Mutations in a minibinder against a Bacteroidota four-helix bundle protein

The binder covered a largely helical surface on its target, a four-helix bundle protein from Bacteroidota, where hydrophobic side chains lay among polar and charged ones. All structures and binding effects described here were computed, and however plausible, none was measured.

Target sequence, possibly one domain of the protein: MRDYKKLEVWNMAVDLSVEVYQATSVFPKSELYGITSQIQRAVISIPSNISEGVGRETEKQFSQYLHFAYGFACELETQLIIANRLEHLSDDSFNSITEKLIHLQKKIFNLNKLLNKQS

Starting binder, 94 residues: MKLTREEAKAYLRMNFRSDPPGLTPGRRRFFSDVVRRLDSMSDAQLEDLFELVKSASARIVEADERGDQAAVDRAHAELEAAYEEILRSGGRSQ

Initially, binder L3, E7, Y11, M14 and F50 lay against a patch formed largely by target I35, I82 and L86. Binder S18, P21 and V61 met the loop residue Y33 of the target, and binder K2, E7 and E65 formed salt bridges with target E87, R85 and K29, respectively. Each mutant was built from and compared with the baseline, the best design up to that point. All mutations were in the binder.

1. S18D was predicted to improve binding. The loop serine had hydrogen-bonded to the backbone of target Y33. Aspartate instead packed against Y33 and hydrogen-bonded to target S37, Q38 and the G34 backbone, while binder P20 also reached Y33. The carboxylate probably suited this cluster of hydrogen-bond donors. S18D entered the baseline.

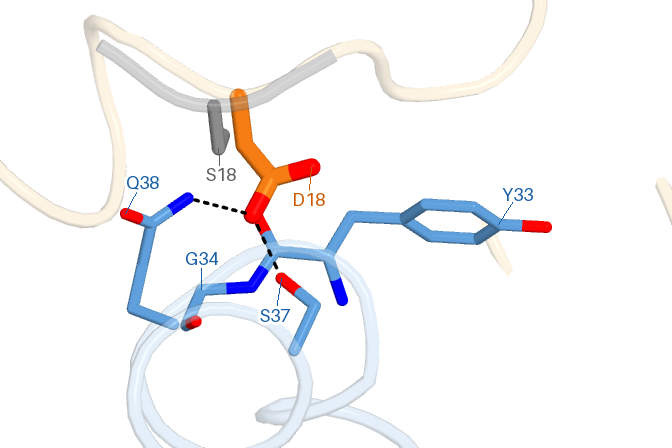
S18D beside target Y33, G34, S37 and Q38, with the old side chain in gray, the new one in orange and target residues in blue. Here and below, any dashes link polar atoms that lie close in one sampled model; the text counts only contacts that most of the models share.

2. M14L/N15V/D18S/R59V was predicted to impair binding severely. Restoring serine at 18 gave up the hydrogen bonds just gained. In helix 1, L14 kept target I35 and Q38 and met G34 but lost Q79, and binder L3 and E7 came away from target I82. Neither new valine made steady contact. The reversion probably contributed, although its share was not isolated.

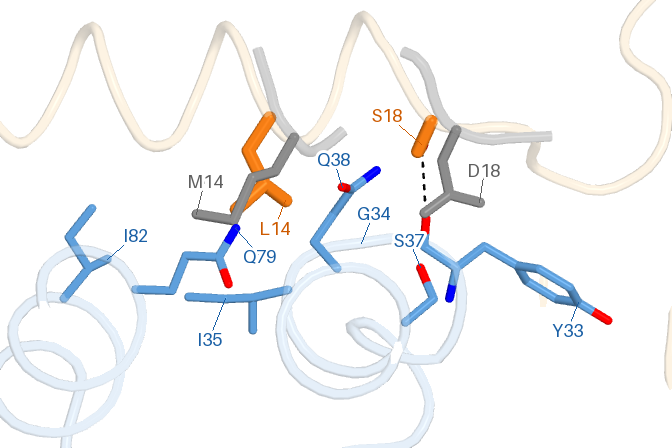
M14L and D18S with target Y33, G34, I35, S37, Q38, Q79 and I82.

3. N15H/R17S left predicted binding essentially unchanged. Histidine, like asparagine, only grazed target Y33 and G34, and neither residue at loop position 17 engaged the target steadily. The baseline was retained.

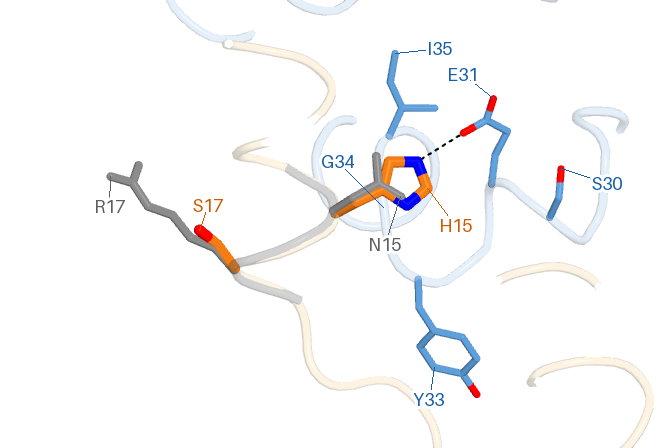
N15H and R17S near target E31, Y33 and G34.

4. With K2M/E65N, binding was predicted to weaken. In this baseline, position 2 only brushed target R85, and methionine did the same. In helix 3, the shorter, neutral N65 lost the salt bridge to target K29, which seemed the likelier cause.

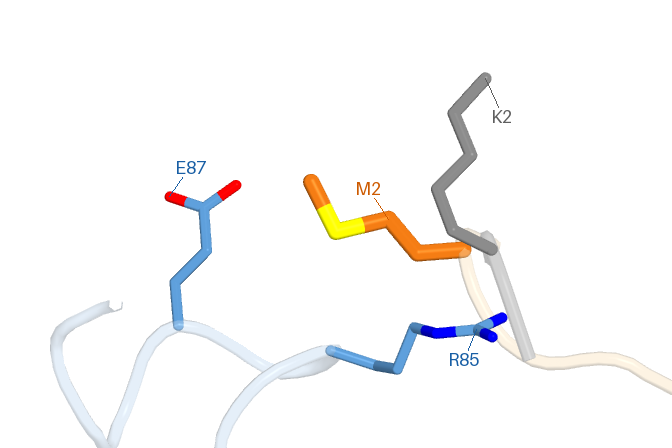
K2M near target R85 and E87.

5. A large loss of predicted binding followed D18Q/V61M. The mutant could not be placed reliably on the target, so its contacts were unknown. Glutamine removed the charge and lengthened the side chain facing target G34, S37 and Q38, while methionine replaced a compact valine against target K29 and Y33. Either could have disturbed the fit.

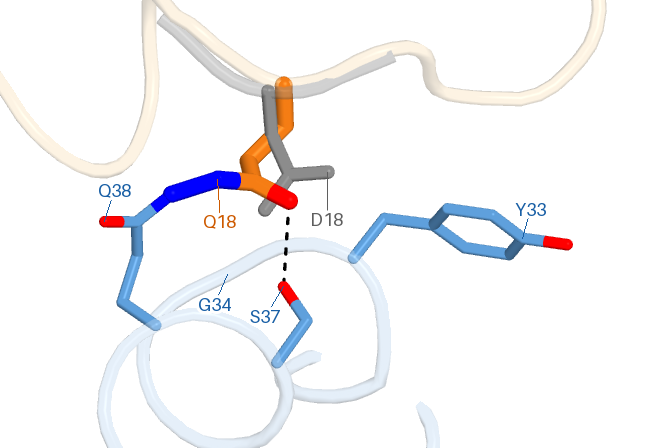
D18Q with target Y33, G34, S37 and Q38.

6. K2R/L3K/Y11W/E65H was predicted to impair binding greatly, and no dependable complex emerged. L3K put a charge where leucine had packed against target I82, R85 and L86, and E65H removed the acidic partner of target K29. Y11W enlarged the ring beside target E31, I35, I82 and L86, while K2R kept its charge. No single mutation could be blamed.

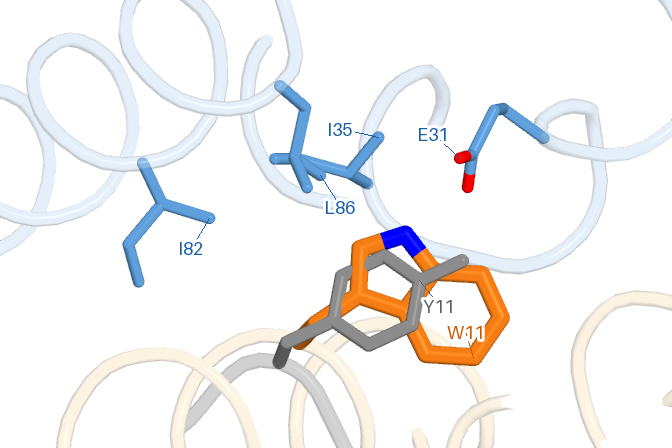
Y11W, laid onto the baseline pose, with target E31, I35, I82 and L86.

7. For R17S/P20V, the prediction was improved binding. S17 hydrogen-bonded to target Q38, whereas V20 had less contact with target Y33 than proline had. Binder D18 lost its contacts with target Y33, G34 and S37, but D19 gained a hydrogen bond to Q38 and a salt bridge to R41, and binder I60 reached Y33. Since R17S had brought no gain in mutant 3, removing the rigid proline may have let the loop resettle. Both mutations were carried forward.

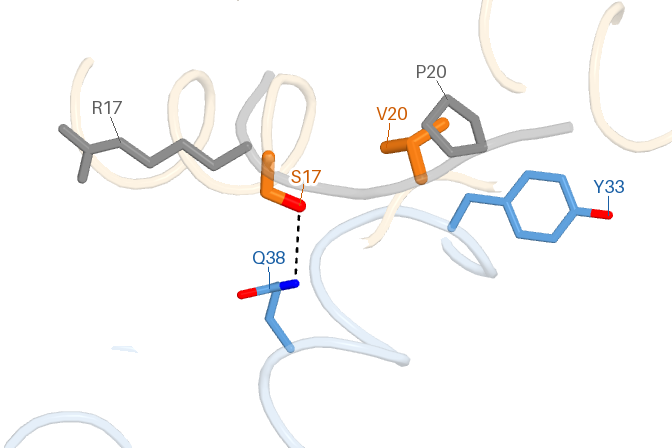
R17S and P20V with target Y33 and Q38, the old binder laid onto the new pose.

8. K2W/V61I was predicted to impair binding markedly. K2, which in this baseline formed a salt bridge with target E87, gave way to a tryptophan that packed against R85 and hydrogen-bonded to its backbone. I61 kept target K29 and Y33 but exchanged L32 for S30. Binder L3 lost target I82 and L86, and D19 lost its bond to Q38. New loop contacts with target Y33 and S37 apparently did not compensate.

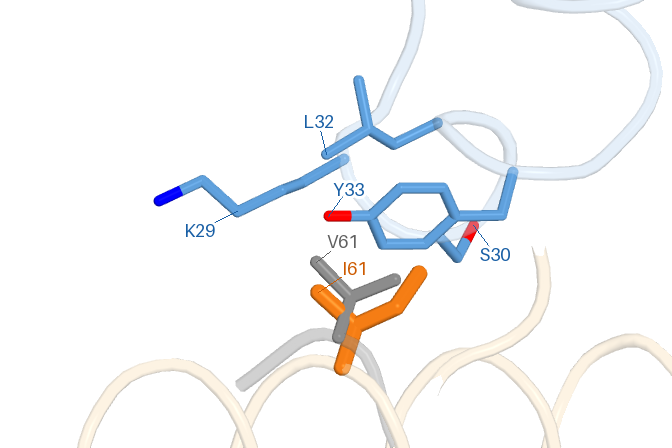
V61I with target K29, S30, L32 and Y33.

9. Predicted binding fell sharply with P21A/S57D. Alanine lost the packing that the loop proline had made against target Y33, and probably loosened the backbone too. In helix 3, position 57 remained only marginally in touch with target S30. The contacts pointed toward P21A, though an effect of the added charge could not be excluded.

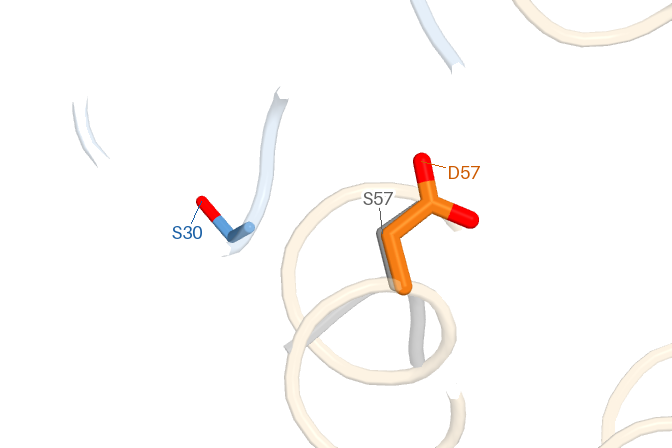
S57D near target S30.

10. E7H/Y11F/A58G/D64N was predicted to impair binding heavily and gave no trustworthy pose. E7H removed the acid paired with target R85, and Y11F the hydroxyl available to target E31. D64N neutralized a residue that had hydrogen-bonded to and packed against target Y33, and A58G may have destabilized helix 3. These effects could not be separated.

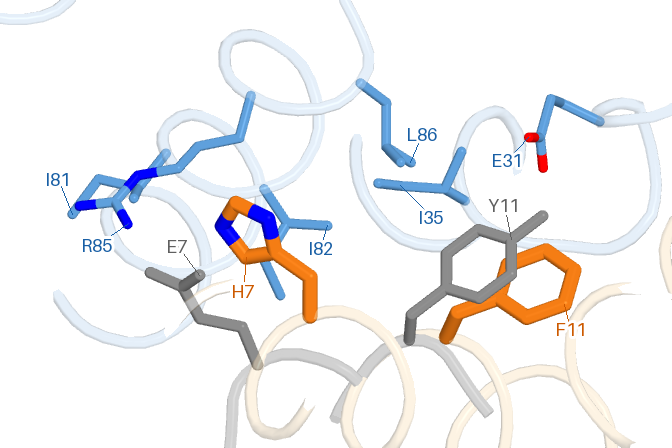
E7H and Y11F, laid onto the baseline pose, with target E31, I35, I82, R85 and L86.

11. K2P/D19W/K54V/E65L brought a steep drop in predicted binding, with the binder's placement unresolved. K2, D19 and E65 had formed salt bridges with target E87, R41 and K29, respectively, whereas K54 had only skimmed target S30. The combined loss of charge pairing was a plausible cause.

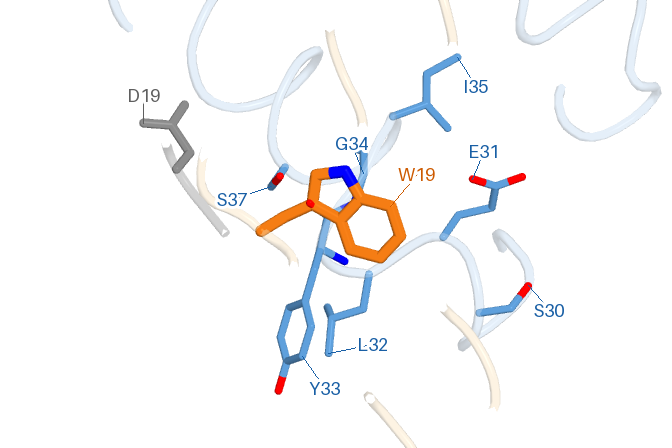
D19W, laid onto the baseline pose, near target Y33, G34 and S37.

12. Y11L alone was predicted to impair binding severely, leaving no credible arrangement of the complex. Tyrosine had packed against target E31, I35, I82 and L86 while hydrogen-bonding to E31. Leucine is hydrophobic but smaller and lacks a side-chain donor, suggesting that this site needed a broad ring, a hydrogen bond or both.

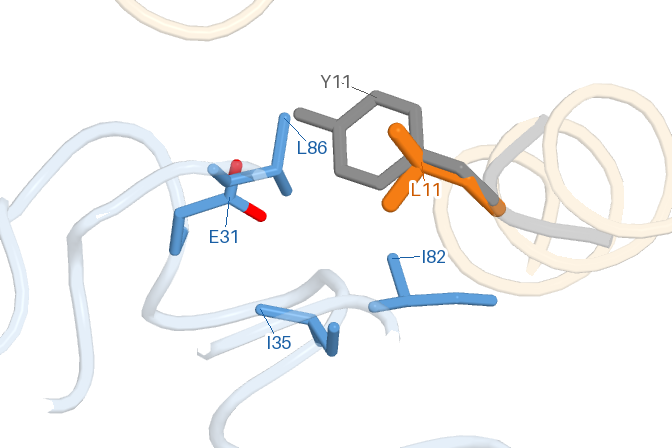
Y11L with target E31, I35, I82 and L86.

13. Binding was predicted to be much weaker for M14V/V20R. V14 contacted target G34, I35 and Q38 but no longer reached Q79 or I82. R20 packed against target Y33 and hydrogen-bonded to its backbone, while binder D19 lost its bond to Q38. As with leucine in mutant 2, a shorter, branched residue seemed unable to match the reach of methionine, although neither was tested alone.

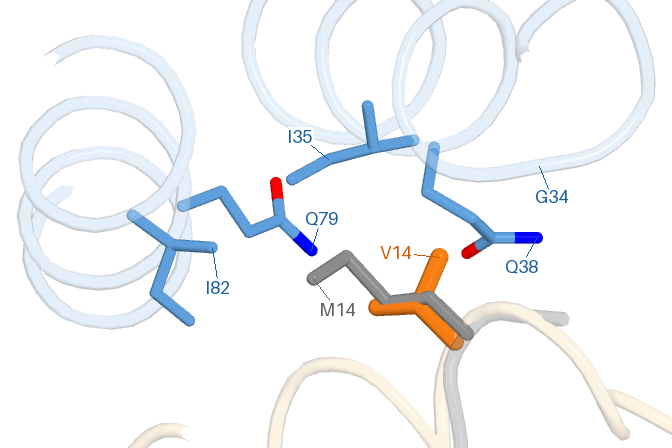
M14V with target G34, I35, Q38, Q79 and I82.

14. D19W on its own was predicted to impair binding. Tryptophan packed against target S37, Q38 and R41 but gave up the Q38 hydrogen bond and R41 salt bridge. Binder S17 gained a bond to the target Y33 backbone, while helix 3 lost packing against L32 and Y33. Bulk appeared a poor substitute for charge here. The milder loss than in mutant 11 implied that the other mutations there had also mattered.

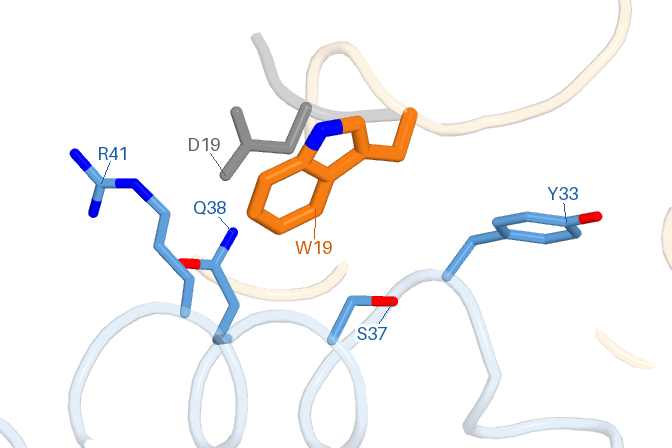
D19W with target Y33, S37, Q38 and R41.

15. S17R/V35I lowered predicted binding. Arginine kept a hydrogen bond to target Q38 and packed against it, but brought a positive charge close to target R41, and binder D19 lost its bonds to both. Binder position 35, in helix 2, had no steady target contact before or after. Repulsion in the resettled loop was a likely explanation.

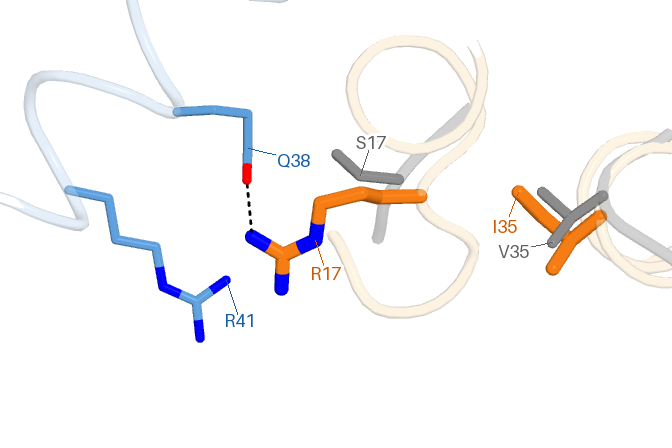
S17R and V35I, shown with target Q38 and R41.

16. L3Y/M14R was predicted to impair binding drastically, and its pose was uncertain. Tyrosine added bulk and a hydroxyl against target I82, R85 and L86. Arginine introduced a charge where methionine had lain against target I35, Q38, Q79 and I82. Either might have disrupted the hydrophobic packing.

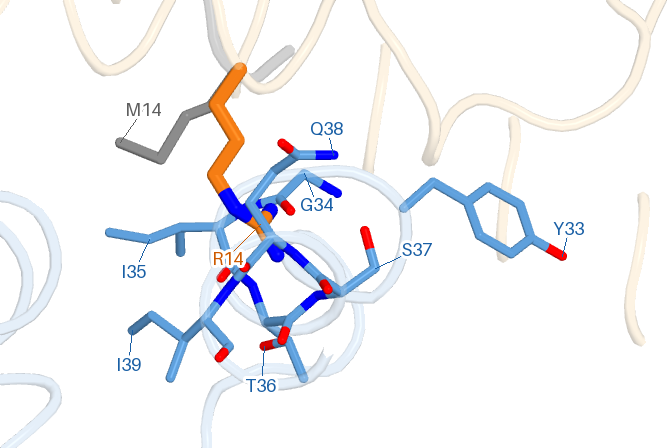
M14R, laid onto the baseline pose, near target G34, I35 and Q38.

17. A large predicted impairment accompanied E7D/E65P, for which no convincing complex was obtained. Aspartate kept the charge of E7 but may have been too short to pair with target R85 and pack against I82. Proline removed the partner of target K29 and could have distorted helix 3.

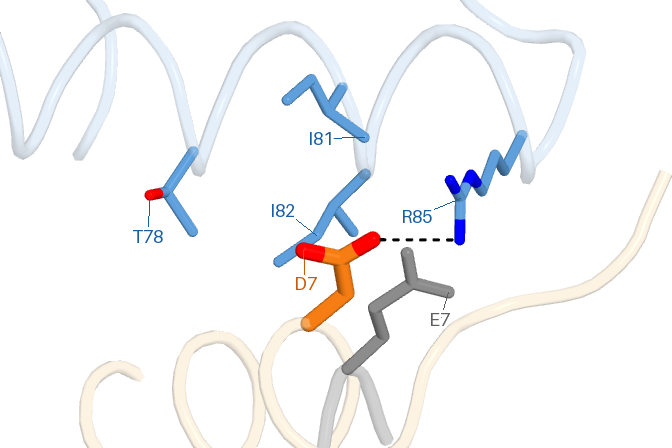
E7D with target T78, I81, I82 and R85.

18. Y11W/N15H/R27Q/S89T was predicted to improve binding. W11 lost target I35 but kept the hydrogen bond to E31 and the packing against E31, I82 and L86. H15 hydrogen-bonded to target E31 and packed against E31 and G34, where asparagine had scarcely made contact. Binder D19 gained target S37, I60 lost Y33, and positions 27 and 89 stayed off the interface. The rings at 11 and 15 may have cooperated around E31, but both had appeared without benefit in other combinations (mutants 6 and 3), so credit remained uncertain. All four mutations joined the baseline.

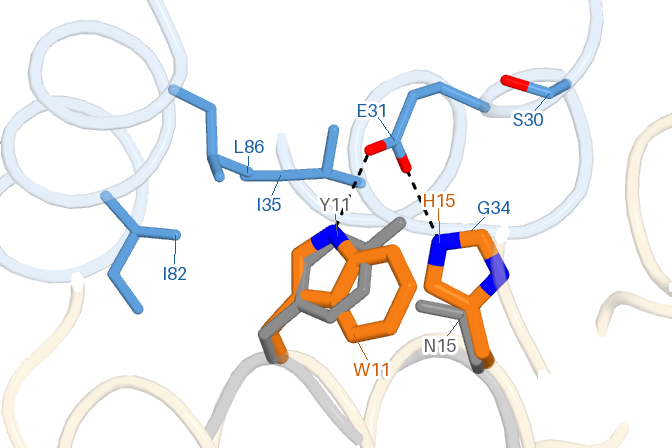
Y11W and N15H with target E31, G34, I35, I82 and L86.

19. A8F/H15N/F16A/V61A was predicted to impair binding substantially, and the binder could not be positioned with confidence. H15N removed the ring bonded to target E31, and V61A trimmed a side chain packed against target K29, L32 and Y33. Binder A8 and F16 had made no steady target contact, so their replacements may have affected the binder's own fold.

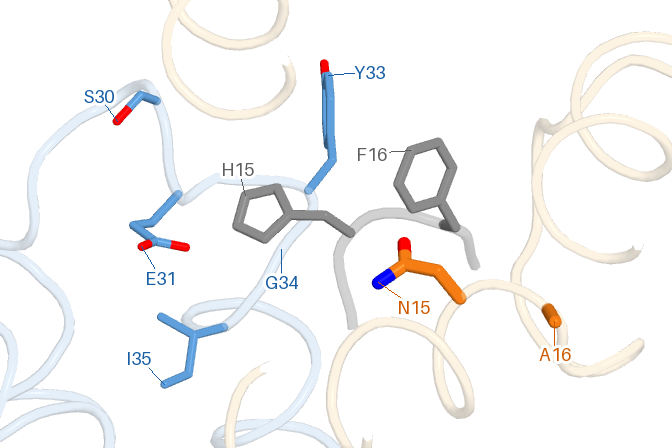
H15N and F16A, laid onto the baseline pose, near target E31, Y33 and G34.

The best design was mutant 18, carrying Y11W/N15H/R17S/S18D/P20V/R27Q/S89T. It had a confidently modelled interface and was predicted to bind far better than the starting binder.

Final sequence: MKLTREEAKAWLRMHFSDDVPGLTPGQRRFFSDVVRRLDSMSDAQLEDLFELVKSASARIVEADERGDQAAVDRAHAELEAAYEEILRTGGRSQ

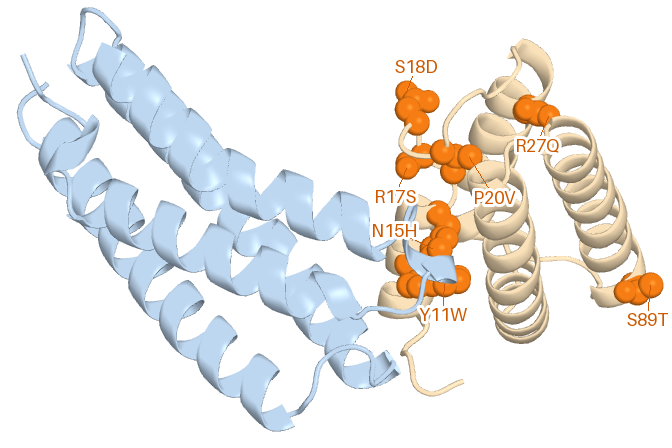
The final complex, with the target in pale blue, the binder in pale orange and side chains differing from the start as orange spheres.

On the target's hydrophobic patch of I35, I82 and L86, the predictions favored leucine at binder position 3, a long, uncharged methionine at 14, and a large aromatic residue at 11 able to donate a hydrogen bond to target E31. Histidine at 15 added to that contact in the final design, and binder F50, never varied, packed against target L86. Around target Y33, they favored binder P21, a compact V61 and D64.

At target S37, Q38 and R41, the predictions favored a small, polar, acidic binder loop, with serine at 17 and aspartate at 19. Aspartate at 18 helped initially but made no steady contact in the final complex. The favored designs also kept binder K2, E7 and E65 opposite target E87, R85 and K29.

The predictions argued against leucine at 11 and tryptophan at 19, each tested alone. With less certainty, because the mutations came in groups, they also disfavored shortening M14, resizing V61, removing P21, breaking the salt bridges, and placing positive charge on the hydrophobic patch or beside target R41.